The target is photoactive yellow protein from Myxococcales, possibly a single domain of it: MRHGILEAESLTEDRLGQLSPEEFDALPFGAIKLDAEGRVLIYNAAESAFSRRKPVSVLGRRFFEEVAPCTNVASFRGRFDTLVERGHGTESFDFQFRFRWGTRNVRIRLMVLGDGSRWVFVTAVLTALIPLGEG

The starting binder is a nanobody, numbered sequentially along its chain: QLQLQESGPGLVKPSETLSLTCTVSGGSVSDRDDFWGWIRQPPGKGLEWIGHIFASRNTNYEPSLENRVTISVDTSKNQFSLKLSSVTAADTAVYYCARVLEDDEEDHRGQGTLVTVSS

Structure prediction before any mutation:
Amino acid sequence: MRHGILEAESLTEDRLGQLSPEEFDALPFGAIKLDAEGRVLIYNAAESAFSRRKPVSVLGRRFFEEVAPCTNVASFRGRFDTLVERGHGTESFDFQFRFRWGTRNVRIRLMVLGDGSRWVFVTAVLTALIPLGEG
Amino acid sequence: QLQLQESGPGLVKPSETLSLTCTVSGGSVSDRDDFWGWIRQPPGKGLEWIGHIFASRNTNYEPSLENRVTISVDTSKNQFSLKLSSVTAADTAVYYCARVLEDDEEDHRGQGTLVTVSS
Repeated sequence: MRHGILEAESLTEDRLGQLSPEEFDALPFGAIKLDAEGRVLIYNAAESAFSRRKPVSVLGRRFFEEVAPCTNVASFRGRFDTLVERGHGTESFDFQFRFRWGTRNVRIRLMVLGDGSRWVFVTAVLTALIPLGEG
Repeated sequence: QLQLQESGPGLVKPSETLSLTCTVSGGSVSDRDDFWGWIRQPPGKGLEWIGHIFASRNTNYEPSLENRVTISVDTSKNQFSLKLSSVTAADTAVYYCARVLEDDEEDHRGQGTLVTVSS
């Protein structure tokens, strides 16, 4: 396993393209890849732990309509759609997921790359879950 | 048949670390399709989710506990564990380990073990 990317904000397009499936599952934050129709192509282990959804249960399903309907709002999907219309870009913002077992604050990073790939990254806001350079 | 068994000290002093182990038989903690979790029930209260672990290292913790809790897996012993630091009397509870399904509470739960924090 390579020494990891610790924050979604430091993940570059070049680095993203170099990750193996194993390295993707080793990221300390949630990572989701969508196809042109918004269907889930990739759903890493950190996201599975966060959402309590298995990859096999979500792959191929529509992210905004089926997997995470709470994101099908202007403050999330609207930003995503704007990036898609531009054909490229990134945007980061705070968001709150409401799960049956509790509410979770996250930092979202959306990426739409020049090759058409579409990404959603999910990082827990509380630093105690990812204690970088503790000491 | 899946079975889960909690083990660990039943008495912990305030400010110390509560440490429990769950031994799994009839299943594997390294199964990447399962969530392995800890739940507790304080005296006179309902069940409280503490956290879970997926794919051996991906954790999700109750936000009010997250700075004090660690859940980890030992695949060689087919066990997963809970550490809760800096305990107080409020952490006295019956603690359960569980295999957790998507969107459900759990499909298998251990018998539970009472941990008392003595002031």

All structures and binding effects here come from computation, not from experiment.

## Design 1: F54Y

With F54Y in the binder's CDR2, predicted binding is essentially unchanged. Either ring lies against A45, S48 and A49 on a target helix, so the hydroxyl seems to add little. New CDR3 contacts with target R52 and W101 bring no net gain, and the starting binder remains the parent.

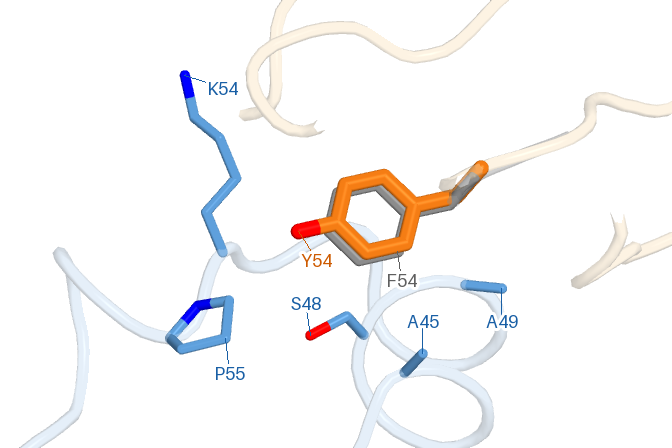
F54Y beside target A45, S48 and A49, with the old side chain in gray, the new one in orange and target residues in blue. In every panel, a dashed line is a polar contact in that particular model; the text counts only contacts that most of the models share.

## Design 2: F54Y and E106I

Combining F54Y with E106I in CDR3 gives a better predicted binder. Binder Y54 keeps the same helix contacts, and position 106 has no stable target partner before or after. Comparison with design 1 points to E106I, at least alongside Y54, though the contacts do not explain why. This design becomes the parent.

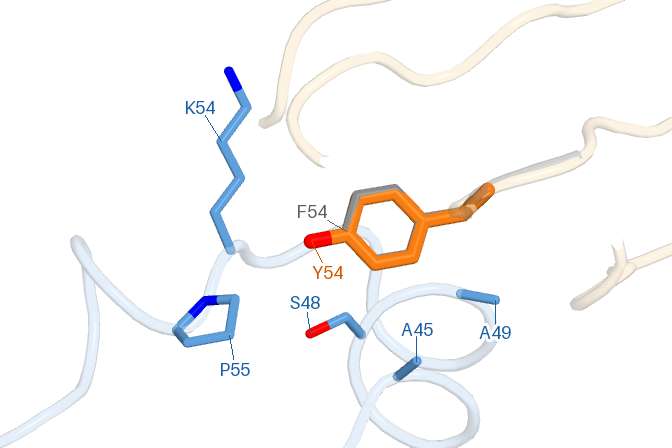
F54Y with target A45, S48, A49, K54 and P55.

## Design 3: L101F

L101F in CDR3 is expected to reduce affinity. Both side chains only graze target R52, and binder D103 gains a backbone hydrogen bond to target R100, leaving the decline unexplained. The parent keeps L101.

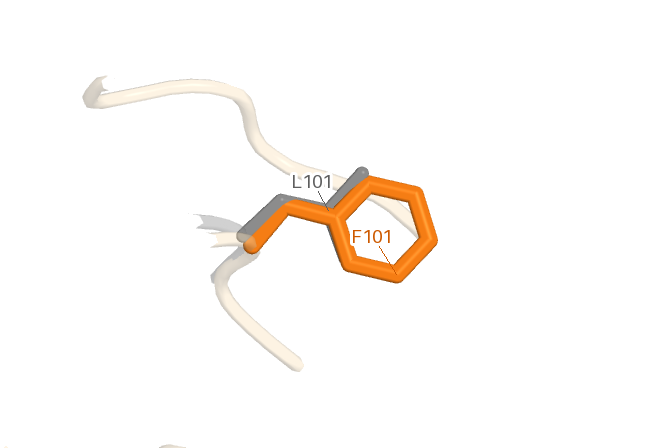
L101F, with no target residue close enough to draw.

## Design 4: F35Y

F35Y in CDR1 is predicted to be harmful. The phenylalanine nestles among target S48, R52, R53 and K54, where a helix gives way to a loop. Tyrosine adds hydrogen bonds to the S48 and R53 backbones but loses the packing against R53. The new bonds may not repay the cost of taking a hydroxyl out of water, and the parent retains F35.

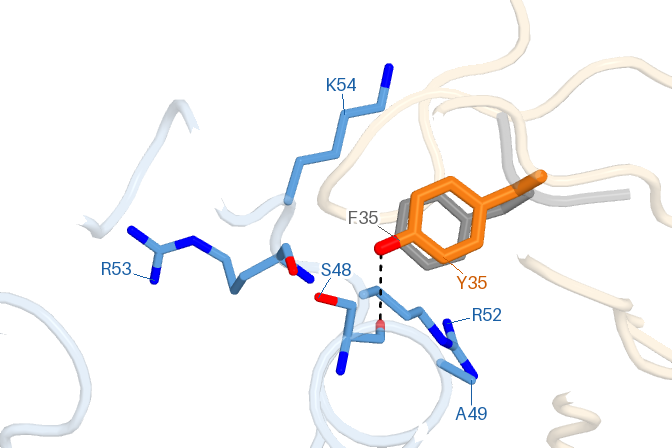
F35Y among target S48, R52, R53 and K54.

## Design 5: Y54I

Predicted binding is greatly reduced by Y54I. The parent's tyrosine covers target A45, S48 and A49, whereas the mutant cannot be placed reliably on the target. A branched isoleucine probably cannot spread over these small residues as a flat ring does. The mutation is dropped.

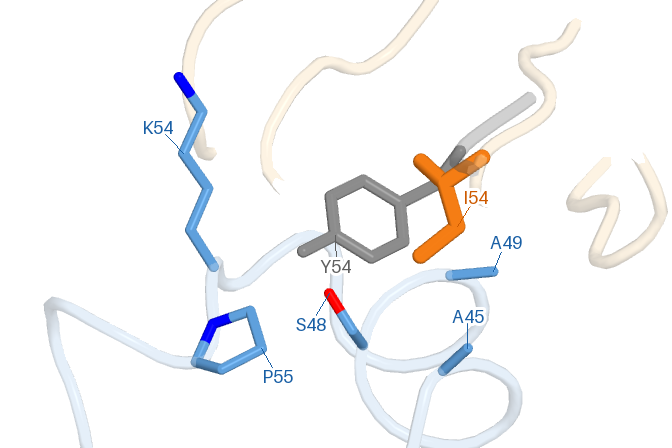
Y54I next to target A45, S48 and A49.

## Design 6: D34Q and N58D

The design carrying D34Q in CDR1 and N58D in CDR2 is a far poorer predicted binder. In the parent, D34 only brushes target K54, while N58 rests against target A45 and A46. The mutant yields no dependable complex. A charge against those alanines could be costly, but neither mutation is tested alone, and neither is kept.

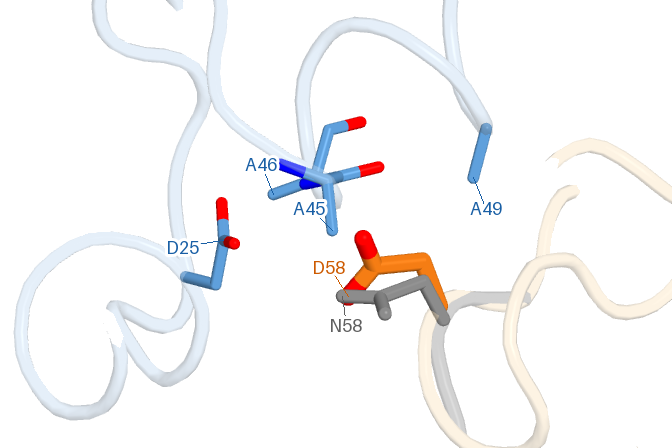
N58D overlaid on the parent's pose, near target D25, A45 and A46.

## Design 7: F35D and Y61W

Together, F35D and the CDR2 mutation Y61W are expected to reduce affinity sharply. The parent's F35 contacts target S48 and the R52 to K54 loop, while its Y61 hardly reaches target R104. The mutant's placement is uncertain. Losing the F35 ring seems the likelier cause, though this pair cannot establish that. Both mutations are discarded.

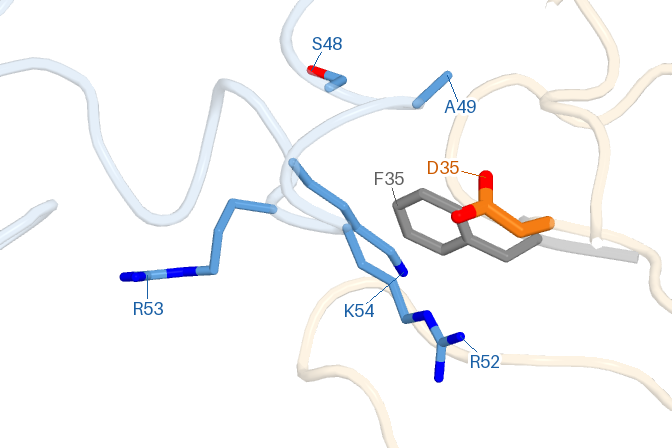
F35D from the double mutant, laid onto the parent's pose beside target S48, R52, R53 and K54.

## Design 8: D33L and V100K

Predicted binding is reduced by D33L in CDR1 with V100K in CDR3. Binder L33 keeps the backbone hydrogen bond to target K54 but loses the packing. Binder V100 lies against target R52, and lysine puts a like charge beside that arginine. Binder D103 and D104 gain contacts with R52, while D104 loses its salt bridge to target R100. Repulsion may contribute, but the two mutations cannot be separated. The parent stands.

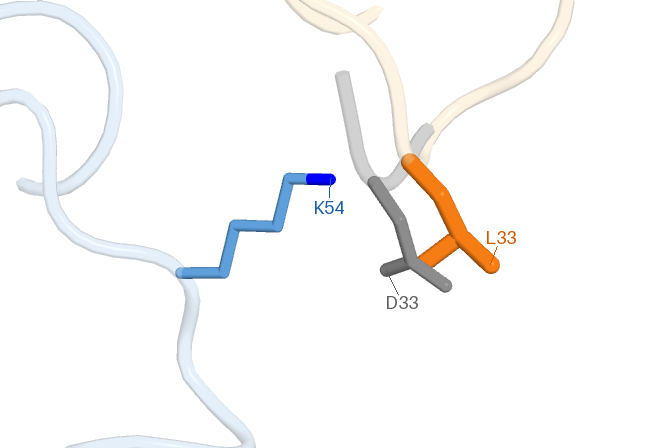
D33L beside target K54.

## Design 9: Y54H

Y54H is predicted to be very harmful. No trustworthy arrangement replaces the tyrosine's fit against target A45, S48 and A49. Histidine is aromatic but smaller and more polar, suggesting that this patch needs a broad hydrophobic face. The parent keeps Y54.

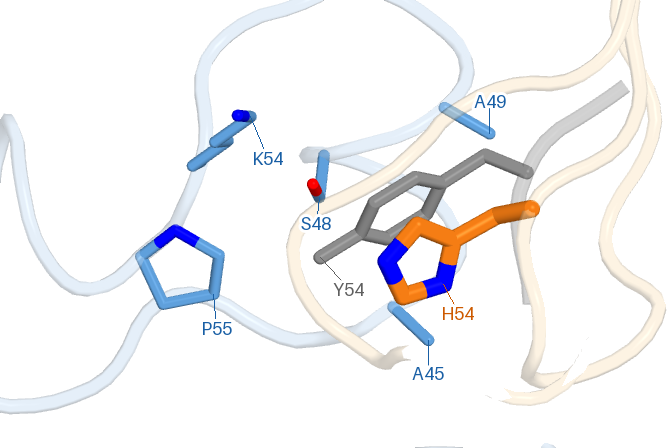
Y54H near target A45, S48 and A49.

## Design 10: F35D

F35D alone makes a much poorer predicted binder, so Y61W is not needed for a loss like that in design 7. The ring that meets target S48, R52, R53 and K54 is gone, and no clear binding mode emerges. Although this loop is basic, its long side chains apparently offer a packing surface here that an acid cannot use. The mutation is set aside.

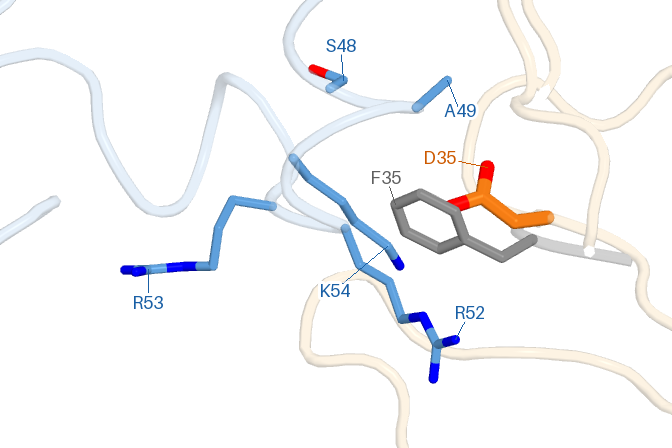
F35D superimposed on the parent's pose, with target S48, R52, R53 and K54.

## Design 11: R57G

R57G in CDR2 is expected to reduce affinity greatly. The arginine has only marginal contact with target A26, and glycine has no lasting partner, but binder N60 also loses its hydrogen bond to the target A49 backbone. Glycine may loosen CDR2 and so unsettle its neighbors. R57 stays in the parent.

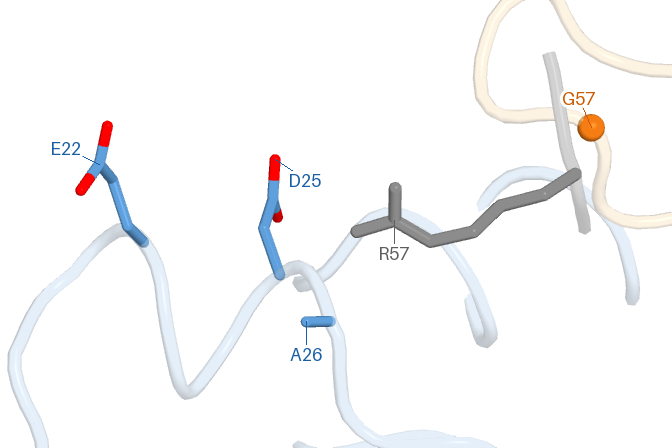
R57G with target E22, D25 and A26.

## Design 12: R32I and Y54N

With R32I in CDR1 plus Y54N, predicted binding is severely reduced. The pair removes both the arginine that forms a salt bridge with target D25 and the ring covering target A45, S48 and A49. The resulting complex is too uncertain to interpret, and either loss could be responsible. Neither mutation carries forward.

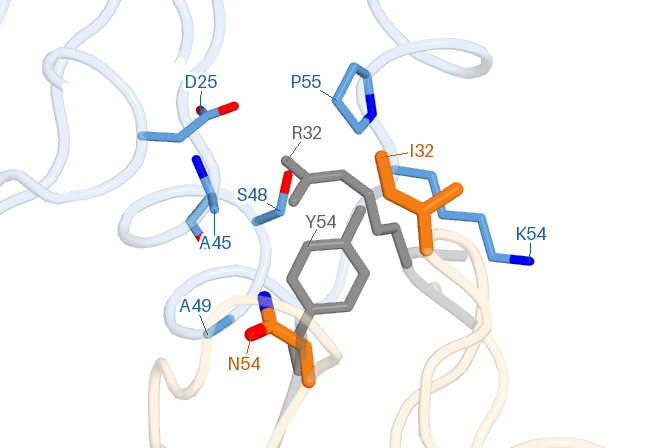
Y54N and R32I laid onto the parent's pose, near target D25, A45, S48 and A49.

## Design 13: Y54R

The Y54R design is a far poorer predicted binder. It lacks the ring that lies over target A45, S48 and A49, and finds no reliable position. A flexible, charged side chain probably suits this patch badly, especially near target R53 and K54. The parent is unchanged.

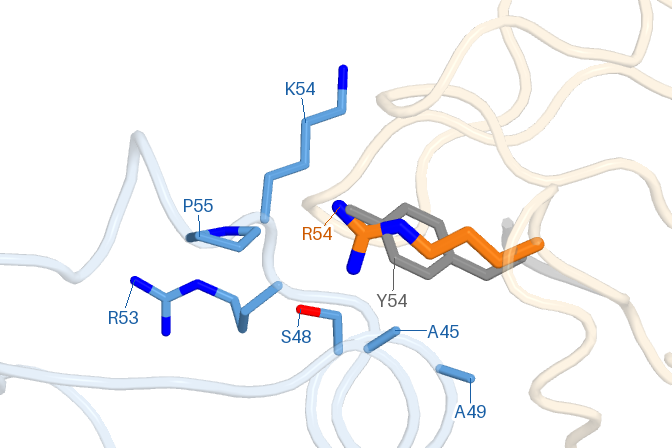
Y54R overlaid on the parent's pose, with target A45, S48, A49, R53 and K54.

## Design 14: E102D

E102D in CDR3 is expected to enhance affinity greatly. Aspartate keeps the contact with target R53 and the hydrogen bonds to target S57 and the K54 backbone, though it no longer packs against K54. Binder D103 gains a backbone-to-backbone hydrogen bond with target R52 and contact with target W101, and binder N60 settles against target A49.

Binder V100 loses its contact with target R52, and binder D104 its salt bridge to target R100. Being one methylene shorter, the acid may draw CDR3 into a closer fit that outweighs these losses. This design becomes the parent.

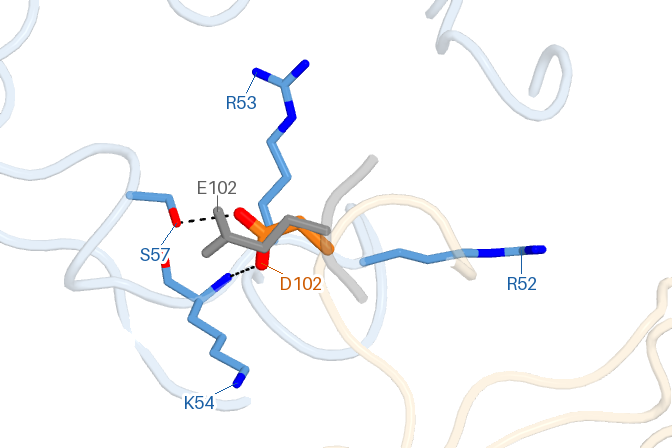
E102D beside target R52, R53, K54 and S57.

## Design 15: R32S

R32S is predicted to be strongly harmful. The salt bridge to target D25 disappears, and serine finds no consistent partner. Packing shifts elsewhere, with both gains and losses, but the missing charge pair is the simplest explanation. The parent retains R32.

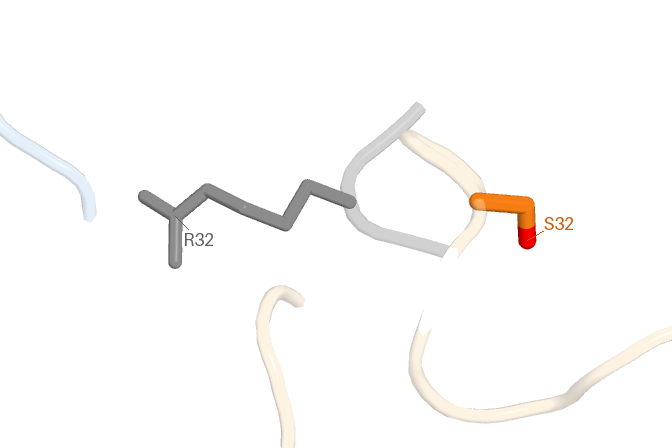
R32S with the parent laid onto the new pose, and no target residue near enough to draw.

## Design 16: N58Y

N58Y gives a poorer predicted binder. Tyrosine preserves the contacts with target A45 and A46 and adds a hydrogen bond to the target D25 backbone, so the contacts do not account for the result. The mutation is not kept.

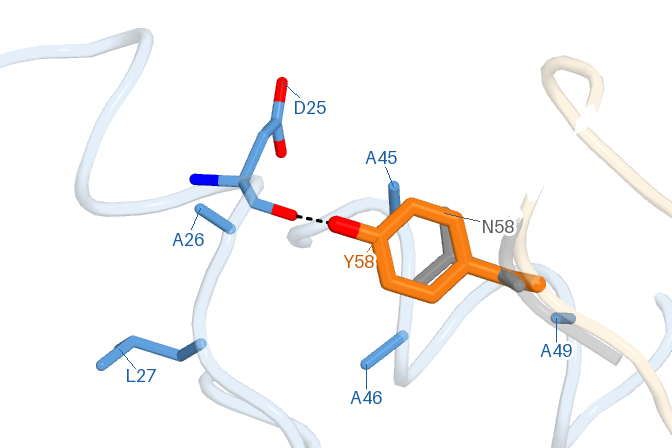
N58Y near target D25, A45 and A46.

## Design 17: N58V and Y61A

Predicted binding is much reduced when N58V is paired with Y61A. Valine still meets target A45 but trades A46 for A49, while binder position 61 remains at the fringe of target R104. Binder N60 loses its hydrogen bonds to the target A49 and F50 backbones, which may outweigh the contacts gained elsewhere. Neither mutation can be singled out, and both are dropped.

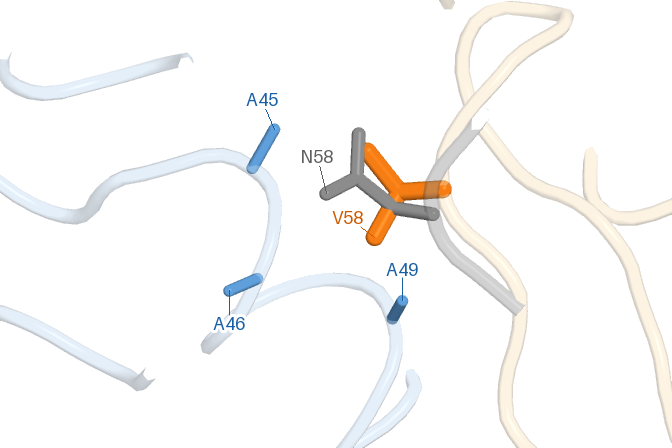
N58V with target A45, A46 and A49.

## Design 18: D34Y

D34Y is predicted to be helpful. In this parent, D34 forms a salt bridge with target K54, which tyrosine only skims. Binder D33 loses its backbone hydrogen bond to that lysine, and binder D102 takes over the salt bridge. The benefit may therefore come from the lysine changing partners more than from the ring itself. The mutation is kept.

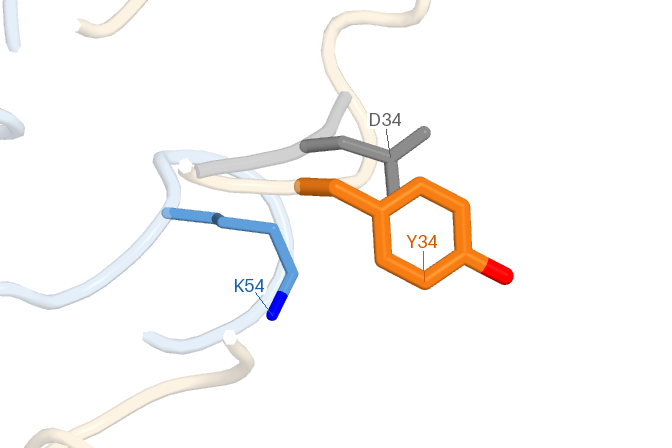
D34Y beside target K54.

## What the predictions favor

Design 18 ranks highest in the series. Carrying D34Y, F54Y, E102D and E106I, it is a far better predicted binder than the starting nanobody.

Its sequence is: QLQLQESGPGLVKPSETLSLTCTVSGGSVSDRDYFWGWIRQPPGKGLEWIGHIYASRNTNYEPSLENRVTISVDTSKNQFSLKLSSVTAADTAVYYCARVLDDDEIDHRGQGTLVTVSS

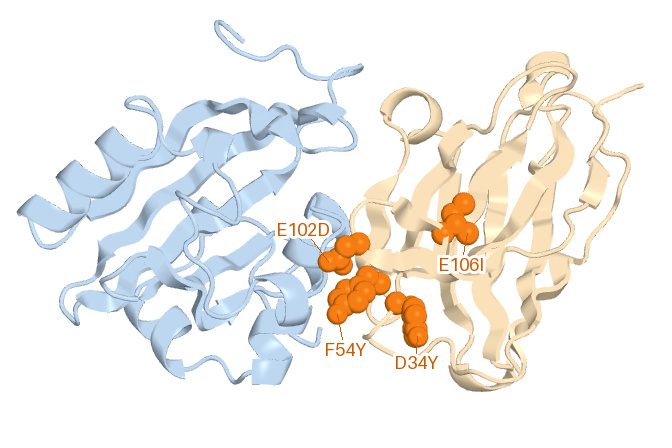
The final complex, with the target in pale blue, the binder in pale orange and side chains that differ from the start as orange spheres.

The predictions favor two aromatic anchors on the binder: phenylalanine at 35, against target S48 and R52 to K54, and tyrosine or phenylalanine at 54, over target A45, S48 and A49. Along the same helix, binder N58 is preferred against target A45 and A46, while binder H52 and N60 hydrogen-bond to the target backbone.

The target's basic loop is best matched by short acids in CDR3. Binder D102, D103 and D104 form modelled salt bridges with target K54, R53 and R52, respectively, although only position 102 is tested directly. Binder R32 supplies the opposite charge for target D25. Acids are not favored everywhere, since the binder ranks higher with Y34 and I106 despite their scant target contact.

The predictions argue against adding a hydroxyl or an acid at binder position 35, against isoleucine, histidine or arginine at 54, and against tyrosine at 58 or phenylalanine at 101. They also favor keeping binder R32 and R57 and, more tentatively, avoiding a positive charge beside target R52.